# Designing a minibinder against a DUF3841 protein

The target is a DUF3841 domain-containing protein from Bacillales, possibly just one domain of it. Its binding site spans helices, strands and loops, mixing aromatic and aliphatic side chains with polar and charged ones.

Target sequence: MKLWTIQSFHAWEEALASGYLVGNVNFVWEEFLQPYHWMMEQMKNRLPNYRDEYPVWLWPDRPDLRHSGHMSKGKKAVLLEVNLNEENVLFSDFQAWHIVLANHYLALTEEEDLLFESGCGNMSIEESWQRIFNYDEIRQYEYWEGSEDLQAVTGAVPLSRIKHIKTFIGR

Starting binder, 75 residues: DDDDDDDEEEAKEILELLNKAAEKAEEEGISSFQGKFLFIMEEFFKIYAKRAASGDDDDFLHYSILRAILNALKK

Folding the sequences together gives this model.
Amino acid sequence: MKLWTIQSFHAWEEALASGYLVGNVNFVWEEFLQPYHWMMEQMKNRLPNYRDEYPVWLWPDRPDLRHSGHMSKGKKAVLLEVNLNEENVLFSDFQAWHIVLANHYLALTEEEDLLFESGCGNMSIEESWQRIFNYDEIRQYEYWEGSEDLQAVTGAVPLSRIKHIKTFIGR
Amino acid sequence: DDDDDDDEEEAKEILELLNKAAEKAEEEGISSFQGKFLFIMEEFFKIYAKRAASGDDDDFLHYSILRAILNALKK
């Protein structure tokens, strides 16, 4: 399957030197380490070829570089096309992932959200996070009507699976 | 030198968007943490390209937006 990622030029240079693209823990901010490690546990449980790498983040649709914010202003970046076997890719709801990053209970309805806030929830925070992988189901709830985007993660990606599309400067 | 000026201006733009988005969330009558967080994020994504938090050396913009939203919504 064909997927896309935007990387810093530095990350691309590292991949060219090492022969593969992989996530780097040193760039994950301290407050987001636990959500990242949780995602990596899901990858370990769901992806048969995963080897405990920090994730490479992917889009199912080609990013539109005419938009700003793909990279910090003035920062050199690359758009990469990646060809992966479907078995090595884990999709999730993009908006819901941010509730995991917030280390917050993921509710499907406003009523459930308010019940959790009042101490009346009936599942653990981490149990609620599994919902991000049921992205077709999430979209059936009115509370999630703005959740239209998918993201994906994979382990290390060998250069043979990567096509450089464009180098650009962040806007 | 120019990079430093761009970073400071970018931080000011993020704060201005945050305040505007938070005001819109209150006007819409959104009361829950999750509801406000998602609403404010969507306002940012109208301006900034949607991007997963990644493990590369330039997650700064994405993490800065997330941190700003979380700080604004803390109880």

Every structure and every effect on binding described here comes from computational prediction, not from measurement. Residues belong to the binder unless marked as the target's.

## Step 1. Position 10

Q: Does histidine in place of Glu10 make the binder less effective?

A: No, it is predicted to be about equally effective. Glu10, in helix 1, only grazes target Ser72 and Lys73, and histidine finds no lasting partner. The salt bridge from Glu13 to target Lys73 also goes, at no apparent cost. The starting design stays.

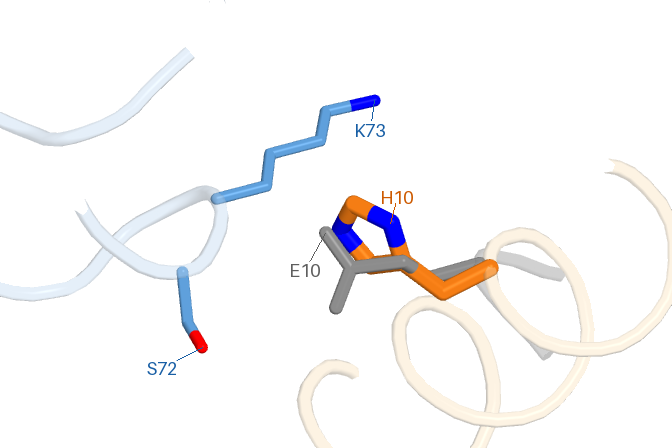
Histidine (orange) in place of Glu10 (gray), with target Ser72 and Lys73 (blue). Only one of the repeated predictions is pictured each time, with dashes for its possible hydrogen bonds; the text follows the consensus of the predictions, so the two can differ.

## Step 2. Positions 3 and 63

Q: What do glutamate in place of Asp3 and phenylalanine in place of Tyr63 do to affinity?

A: They leave predicted affinity about unchanged, and are not kept. Position 3 has no stable contact either way. In helix 3, Phe63 gives up tyrosine's hydrogen bond to target Tyr36 but lies against target Val28, Trp29, Phe32 and Tyr36, so the hydroxyl seems dispensable.

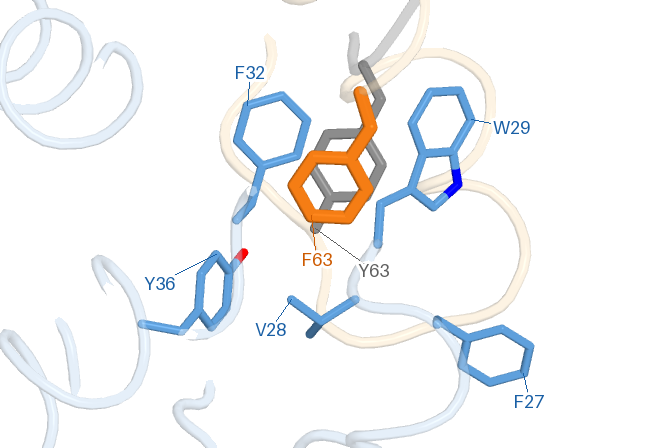
Phenylalanine in place of Tyr63, with target Val28, Trp29, Phe32 and Tyr36.

## Step 3. Positions 13 and 45

Q: If leucine in place of Glu13 and glutamate in place of Phe45 were the only changes, would binding remain the same?

A: No, it is predicted to decrease. Leu13 cannot form the salt bridge to target Lys73. In helix 2, Glu45 still touches target Phe94 and adds a hydrogen bond to target Gln95, but brings negative charge near target Asp149. Repulsion may contribute, though neither mutation is tested alone.

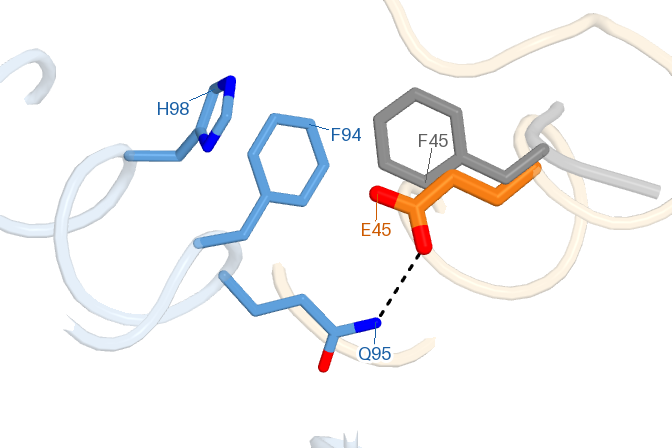
Glutamate in place of Phe45, with target Phe94, Gln95 and His98.

## Step 4. Position 49

Q: Does leucine in place of Ala49 make this a better binder?

A: No, a worse one, as modelled. Ala49, in the long loop, rests against target His70 and shares a backbone hydrogen bond with target Ser68. Leucine merely brushes target Ser68 and Gly69, probably being too bulky for such a close approach.

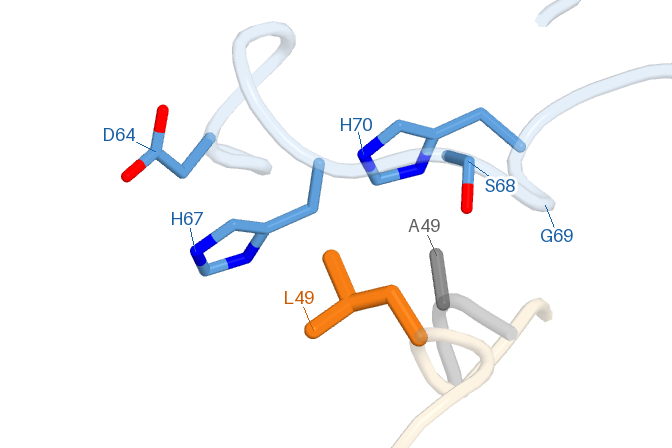
Leucine in place of Ala49, with target Ser68, Gly69 and His70.

## Step 5. Position 10

Q: Does aspartate in place of Glu10 render the binder less effective?

A: No, computed binding is about the same. The shorter acid loses the faint contact with target Ser72 and Lys73. Glu13 loses its salt bridge, while Asp57 gains one to target Lys75. The start remains the best design so far.

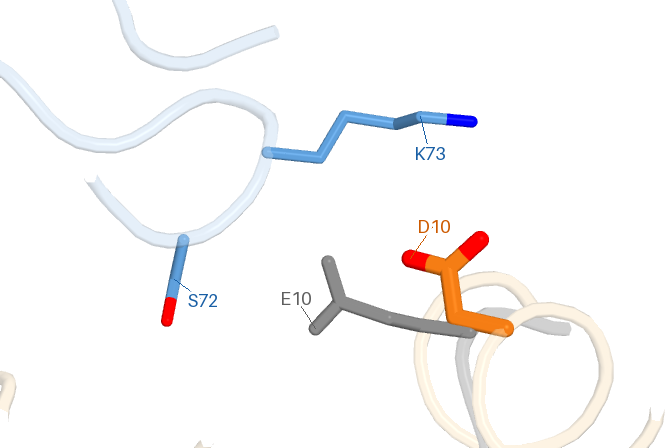
Aspartate in place of Glu10, with target Ser72 and Lys73.

## Step 6. Position 34

Q: What does leucine in place of Gln34 do to affinity?

A: It lowers predicted affinity sharply. Gln34, in helix 2, sits against target Ile99, Ala107 and Tyr143 and hydrogen-bonds to that alanine's backbone. Leucine keeps those neighbours and also reaches target Asp113 and Trp144, but cannot make the bond. Extra contact apparently does not compensate for leaving a backbone group unpaired.

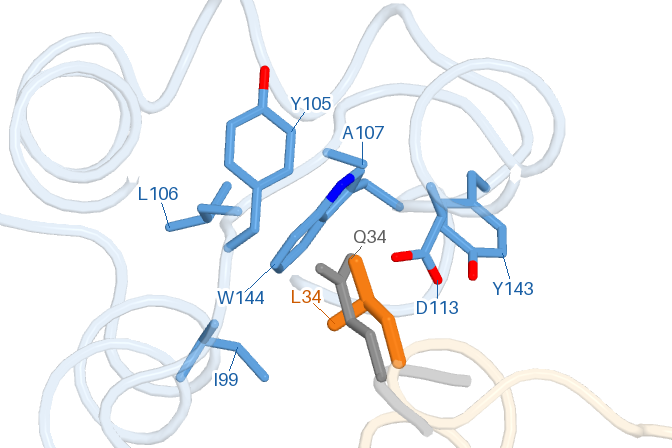
Leucine in place of Gln34, with target Ile99, Ala107, Asp113, Tyr143 and Trp144.

## Step 7. Positions 45 and 66

Q: With serine in place of both Phe45 and Leu66, would binding remain the same?

A: No, it is predicted to fall steeply. Ser45 loses contact with target Phe94, while Ser66, in helix 3, keeps target Phe32 but loses target His98. Stripping hydrophobic surface from both helices is the likely cause, with each mutation's share unknown.

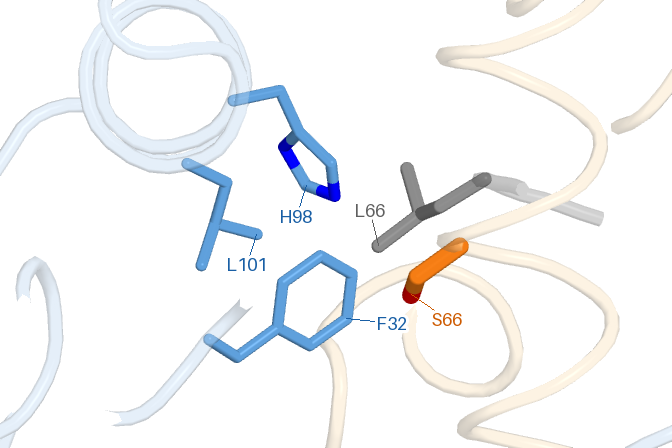
Serine in place of Leu66, with target Phe32, His98 and Leu101.

## Step 8. Positions 49 and 63

Q: Do proline in place of Ala49 and arginine in place of Tyr63 make a better binder?

A: No, the prediction is a worse one. Proline lies along target His67 to His70 but, lacking an amide hydrogen, cannot donate a backbone hydrogen bond, and the bond to target Ser68 disappears. Of tyrosine's partners, arginine retains only target Trp29. Either loss could matter.

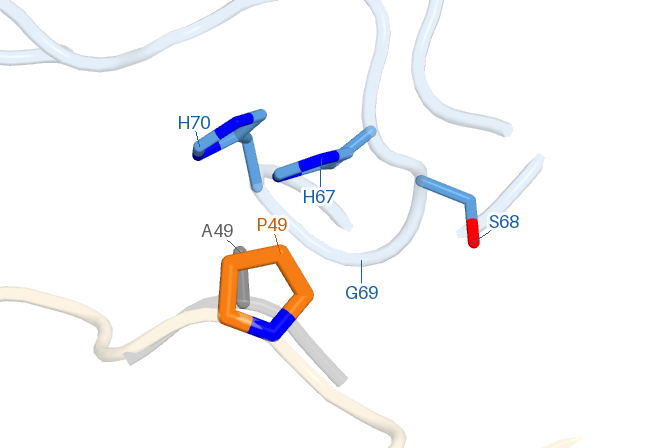
Proline in place of Ala49, with target His67, Ser68, Gly69 and His70.

## Step 9. Positions 42 and 49

Q: Does serine in place of both Glu42 and Ala49 make the binder less effective?

A: Yes, it is predicted to be less effective. Position 42, in helix 2, loses a glancing contact with target Gln95 and Gly146. Ser49 bonds to the backbone of target Ser68 through its side chain instead of its own backbone. These modest changes do not clearly explain the decline.

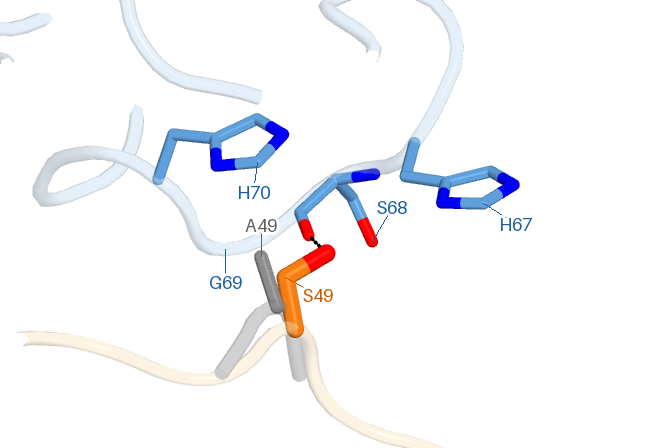
Serine in place of Ala49, with target Ser68 and His70.

## Step 10. Position 70

Q: What does aspartate in place of Leu70 do to affinity?

A: It lowers predicted affinity greatly. Leu70, in helix 3, covers target Ala102. The mutant cannot be placed reliably on the target, so its contacts are unknown, but a charge plausibly suits this nonpolar spot poorly.

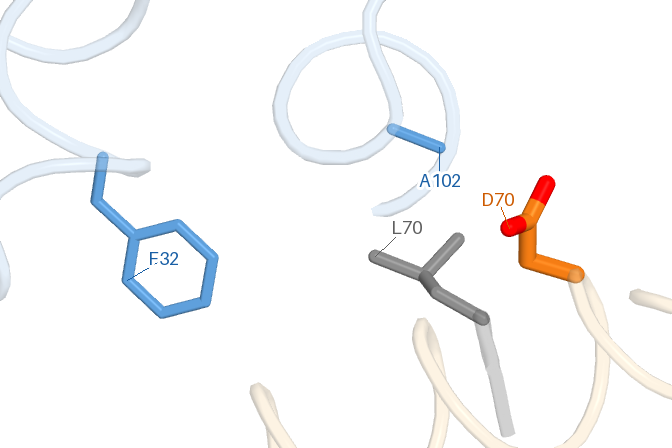
Aspartate in place of Leu70, with target Phe32 and Ala102.

## Step 11. Positions 52 and 63

Q: If valine in place of Ala52 and leucine in place of Tyr63 were the only differences, would binding hold steady?

A: No, it is expected to decrease. In the loop, Val52 keeps target Trp57 and adds target Trp59. Leu63 retains target Val28, Trp29 and Phe32 but misses target Tyr36. A ring may fill this aromatic patch better, although valine could also be responsible.

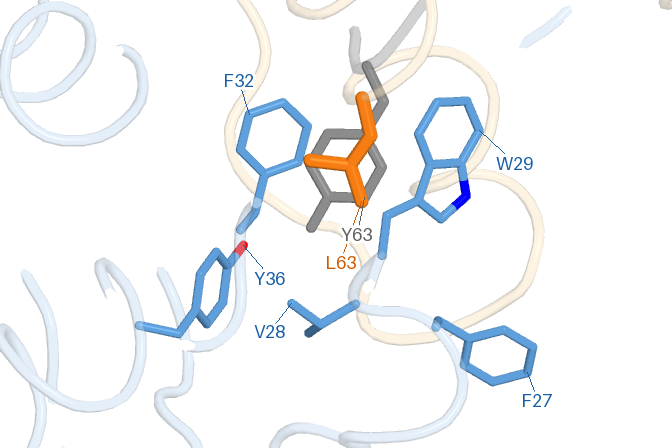
Leucine in place of Tyr63, with target Val28, Trp29, Phe32 and Tyr36.

## Step 12. Positions 58 and 67

Q: Do tryptophan in place of Asp58 and phenylalanine in place of Arg67 improve the binder?

A: No, they make it worse in the prediction. Loop position 58 trades hydrogen bonding with target Ser72 for a bond to the backbone of target His70. In helix 3, Phe67 still meets target Trp29 but forfeits the salt bridge to target Glu31. The lost polar pairings may explain the result.

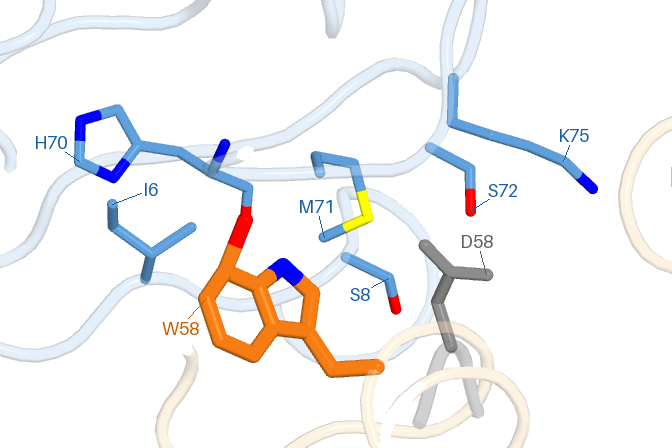
Tryptophan in place of Asp58, with target His70, Met71 and Ser72.

## Step 13. Positions 32 and 63

Q: Do threonine in place of Ser32 and phenylalanine in place of Tyr63 render the binder less effective?

A: No, it is predicted to be more effective, and becomes the best design so far. Just before helix 2, Thr32 keeps the hydrogen bond to target Tyr143, touches target Asp113 without bonding to it any longer, and newly reaches target Leu114. Phe63 sits as in step 2. That step was neutral, which hints that threonine's extra methyl helps, but threonine is never tested alone.

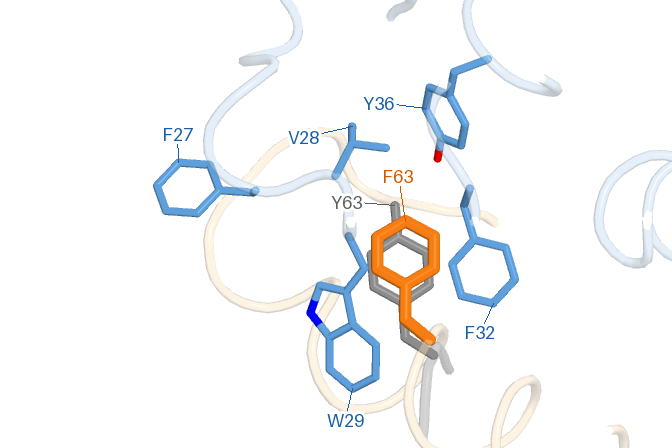
Phenylalanine in place of Tyr63, with target Val28, Trp29, Phe32 and Tyr36.

## Step 14. Position 49

Q: What does serine in place of Ala49 do to affinity on its own?

A: It leaves predicted affinity about unchanged, so alanine stays. The backbone bond to target Ser68 goes, but a new hydrogen bond to target His70 may compensate. Serine is tolerated here, which cautions against blaming it alone for step 9.

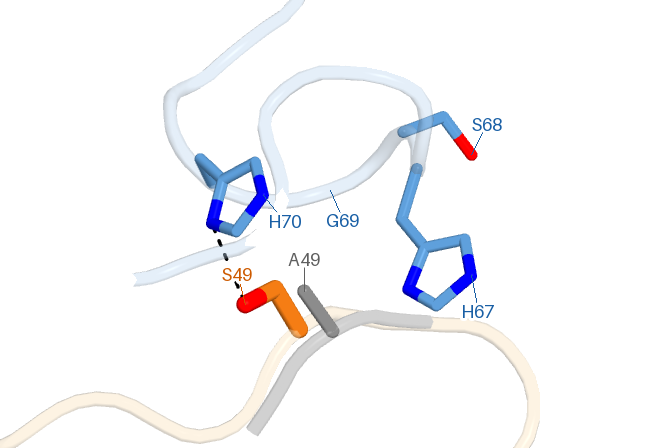
Serine in place of Ala49, with target Ser68, Gly69 and His70.

## Step 15. Position 57

Q: If serine in place of Asp57 were the only difference from the best design so far, would binding remain the same?

A: No, it is predicted to increase, and the mutation is kept. Asp57, in the long loop, hydrogen-bonds to target Ser8 and touches target Phe27. Serine instead bonds to target Gln7 and the backbone of target Ser8, while Ala53 gains a backbone bond to target His70. The smaller, neutral residue seems to let the loop settle differently.

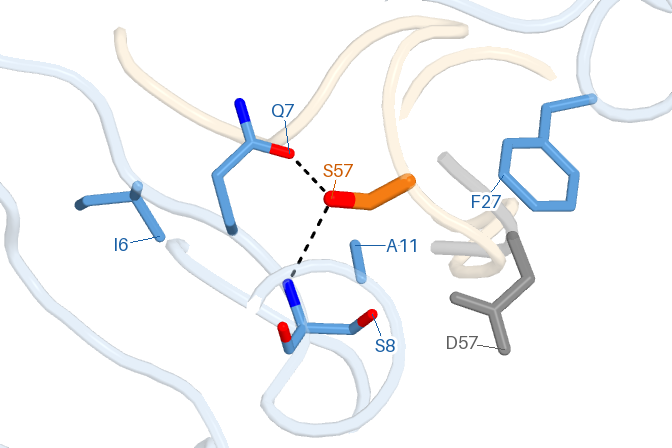
Serine in place of Asp57, with the old binder laid onto the new pose beside target Gln7, Ser8 and Phe27.

## Step 16. Position 66

Q: Does valine in place of Leu66 make this a better binder?

A: No, a worse one, as computed. Valine keeps target Phe32 and Leu101 but, like serine earlier, falls short of target His98. Ala53 also loses its new backbone bond. Reach appears to matter as well as hydrophobicity, and leucine stays.

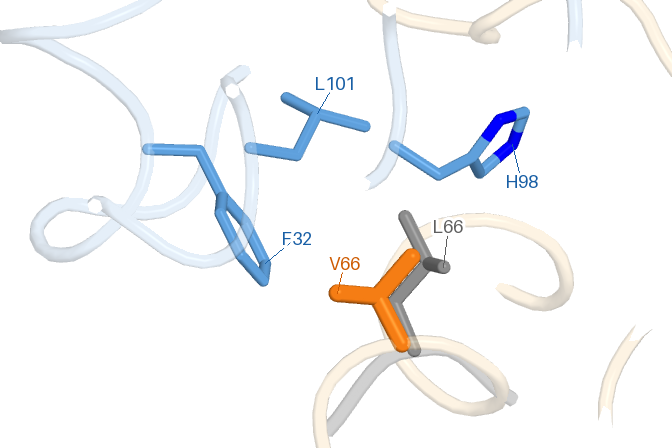
Valine in place of Leu66, with target Phe32, His98 and Leu101.

## Step 17. Positions 6 and 41

Q: Do tryptophan in place of Asp6 and leucine in place of Met41 make the binder less effective?

A: No, it is predicted to be more effective, and both are kept. In helix 1, Trp6 skims target Lys73, where aspartate had no stable contact. In helix 2, Leu41 keeps target His98 and gives up target Gln95. Elsewhere, the Ile47 backbone gains a hydrogen bond to target Ser68, while Gly35 loses one to target Tyr143. These contacts neither explain the gain clearly nor single out a mutation.

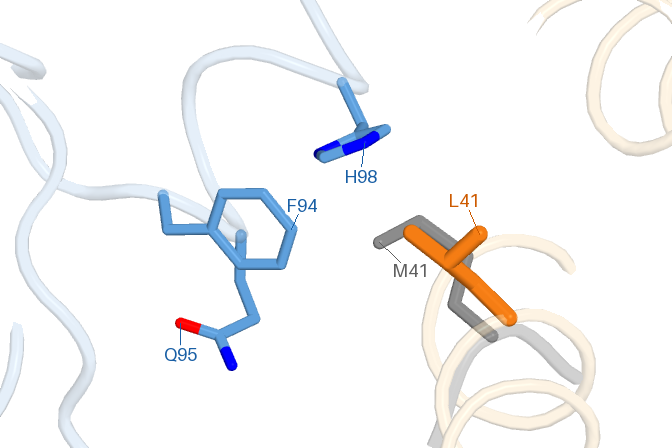
Leucine in place of Met41, with target Phe94, Gln95 and His98.

## The resulting design

The best design overall carries Trp6, Thr32, Leu41, Ser57 and Phe63. It is predicted to bind far better than the start, with a confidently modelled interface.

Final sequence: DDDDDWDEEEAKEILELLNKAAEKAEEEGISTFQGKFLFILEEFFKIYAKRAASGDSDDFLHFSILRAILNALKK

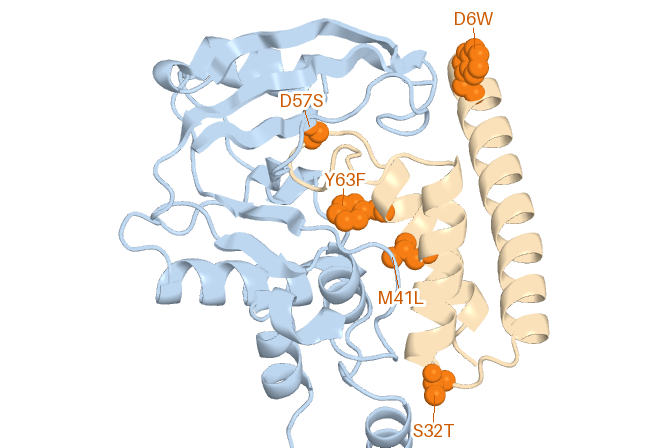
The final complex, with the target pale blue, the binder pale orange and the mutated side chains as orange spheres.

## What this target wants

The predictions favor two largely hydrophobic helix faces. On helix 2, Phe37, Leu38, Leu41 and Phe45 cover the region around target Phe94, His98 and Ile99. On helix 3, they favor an aromatic ring at 63, leucine's reach at 66 and a nonpolar residue at 70, all around target Phe32.

They also favor well-placed polar groups: Gln34 bonding to the backbone of target Ala107, Thr32 to target Tyr143, and Ser57 to target Gln7 and Ser8. Position 49 fares best when small, as alanine or serine, while position 10 tolerates both replacements tried.

The changes to avoid, by these predictions, are leucine at 34 or 49, a shorter side chain at 66 and an acid at 70. Paired mutations also warn, less certainly, against polar residues at 45 and against exchanging the charges at 58 and 67 for aromatic rings.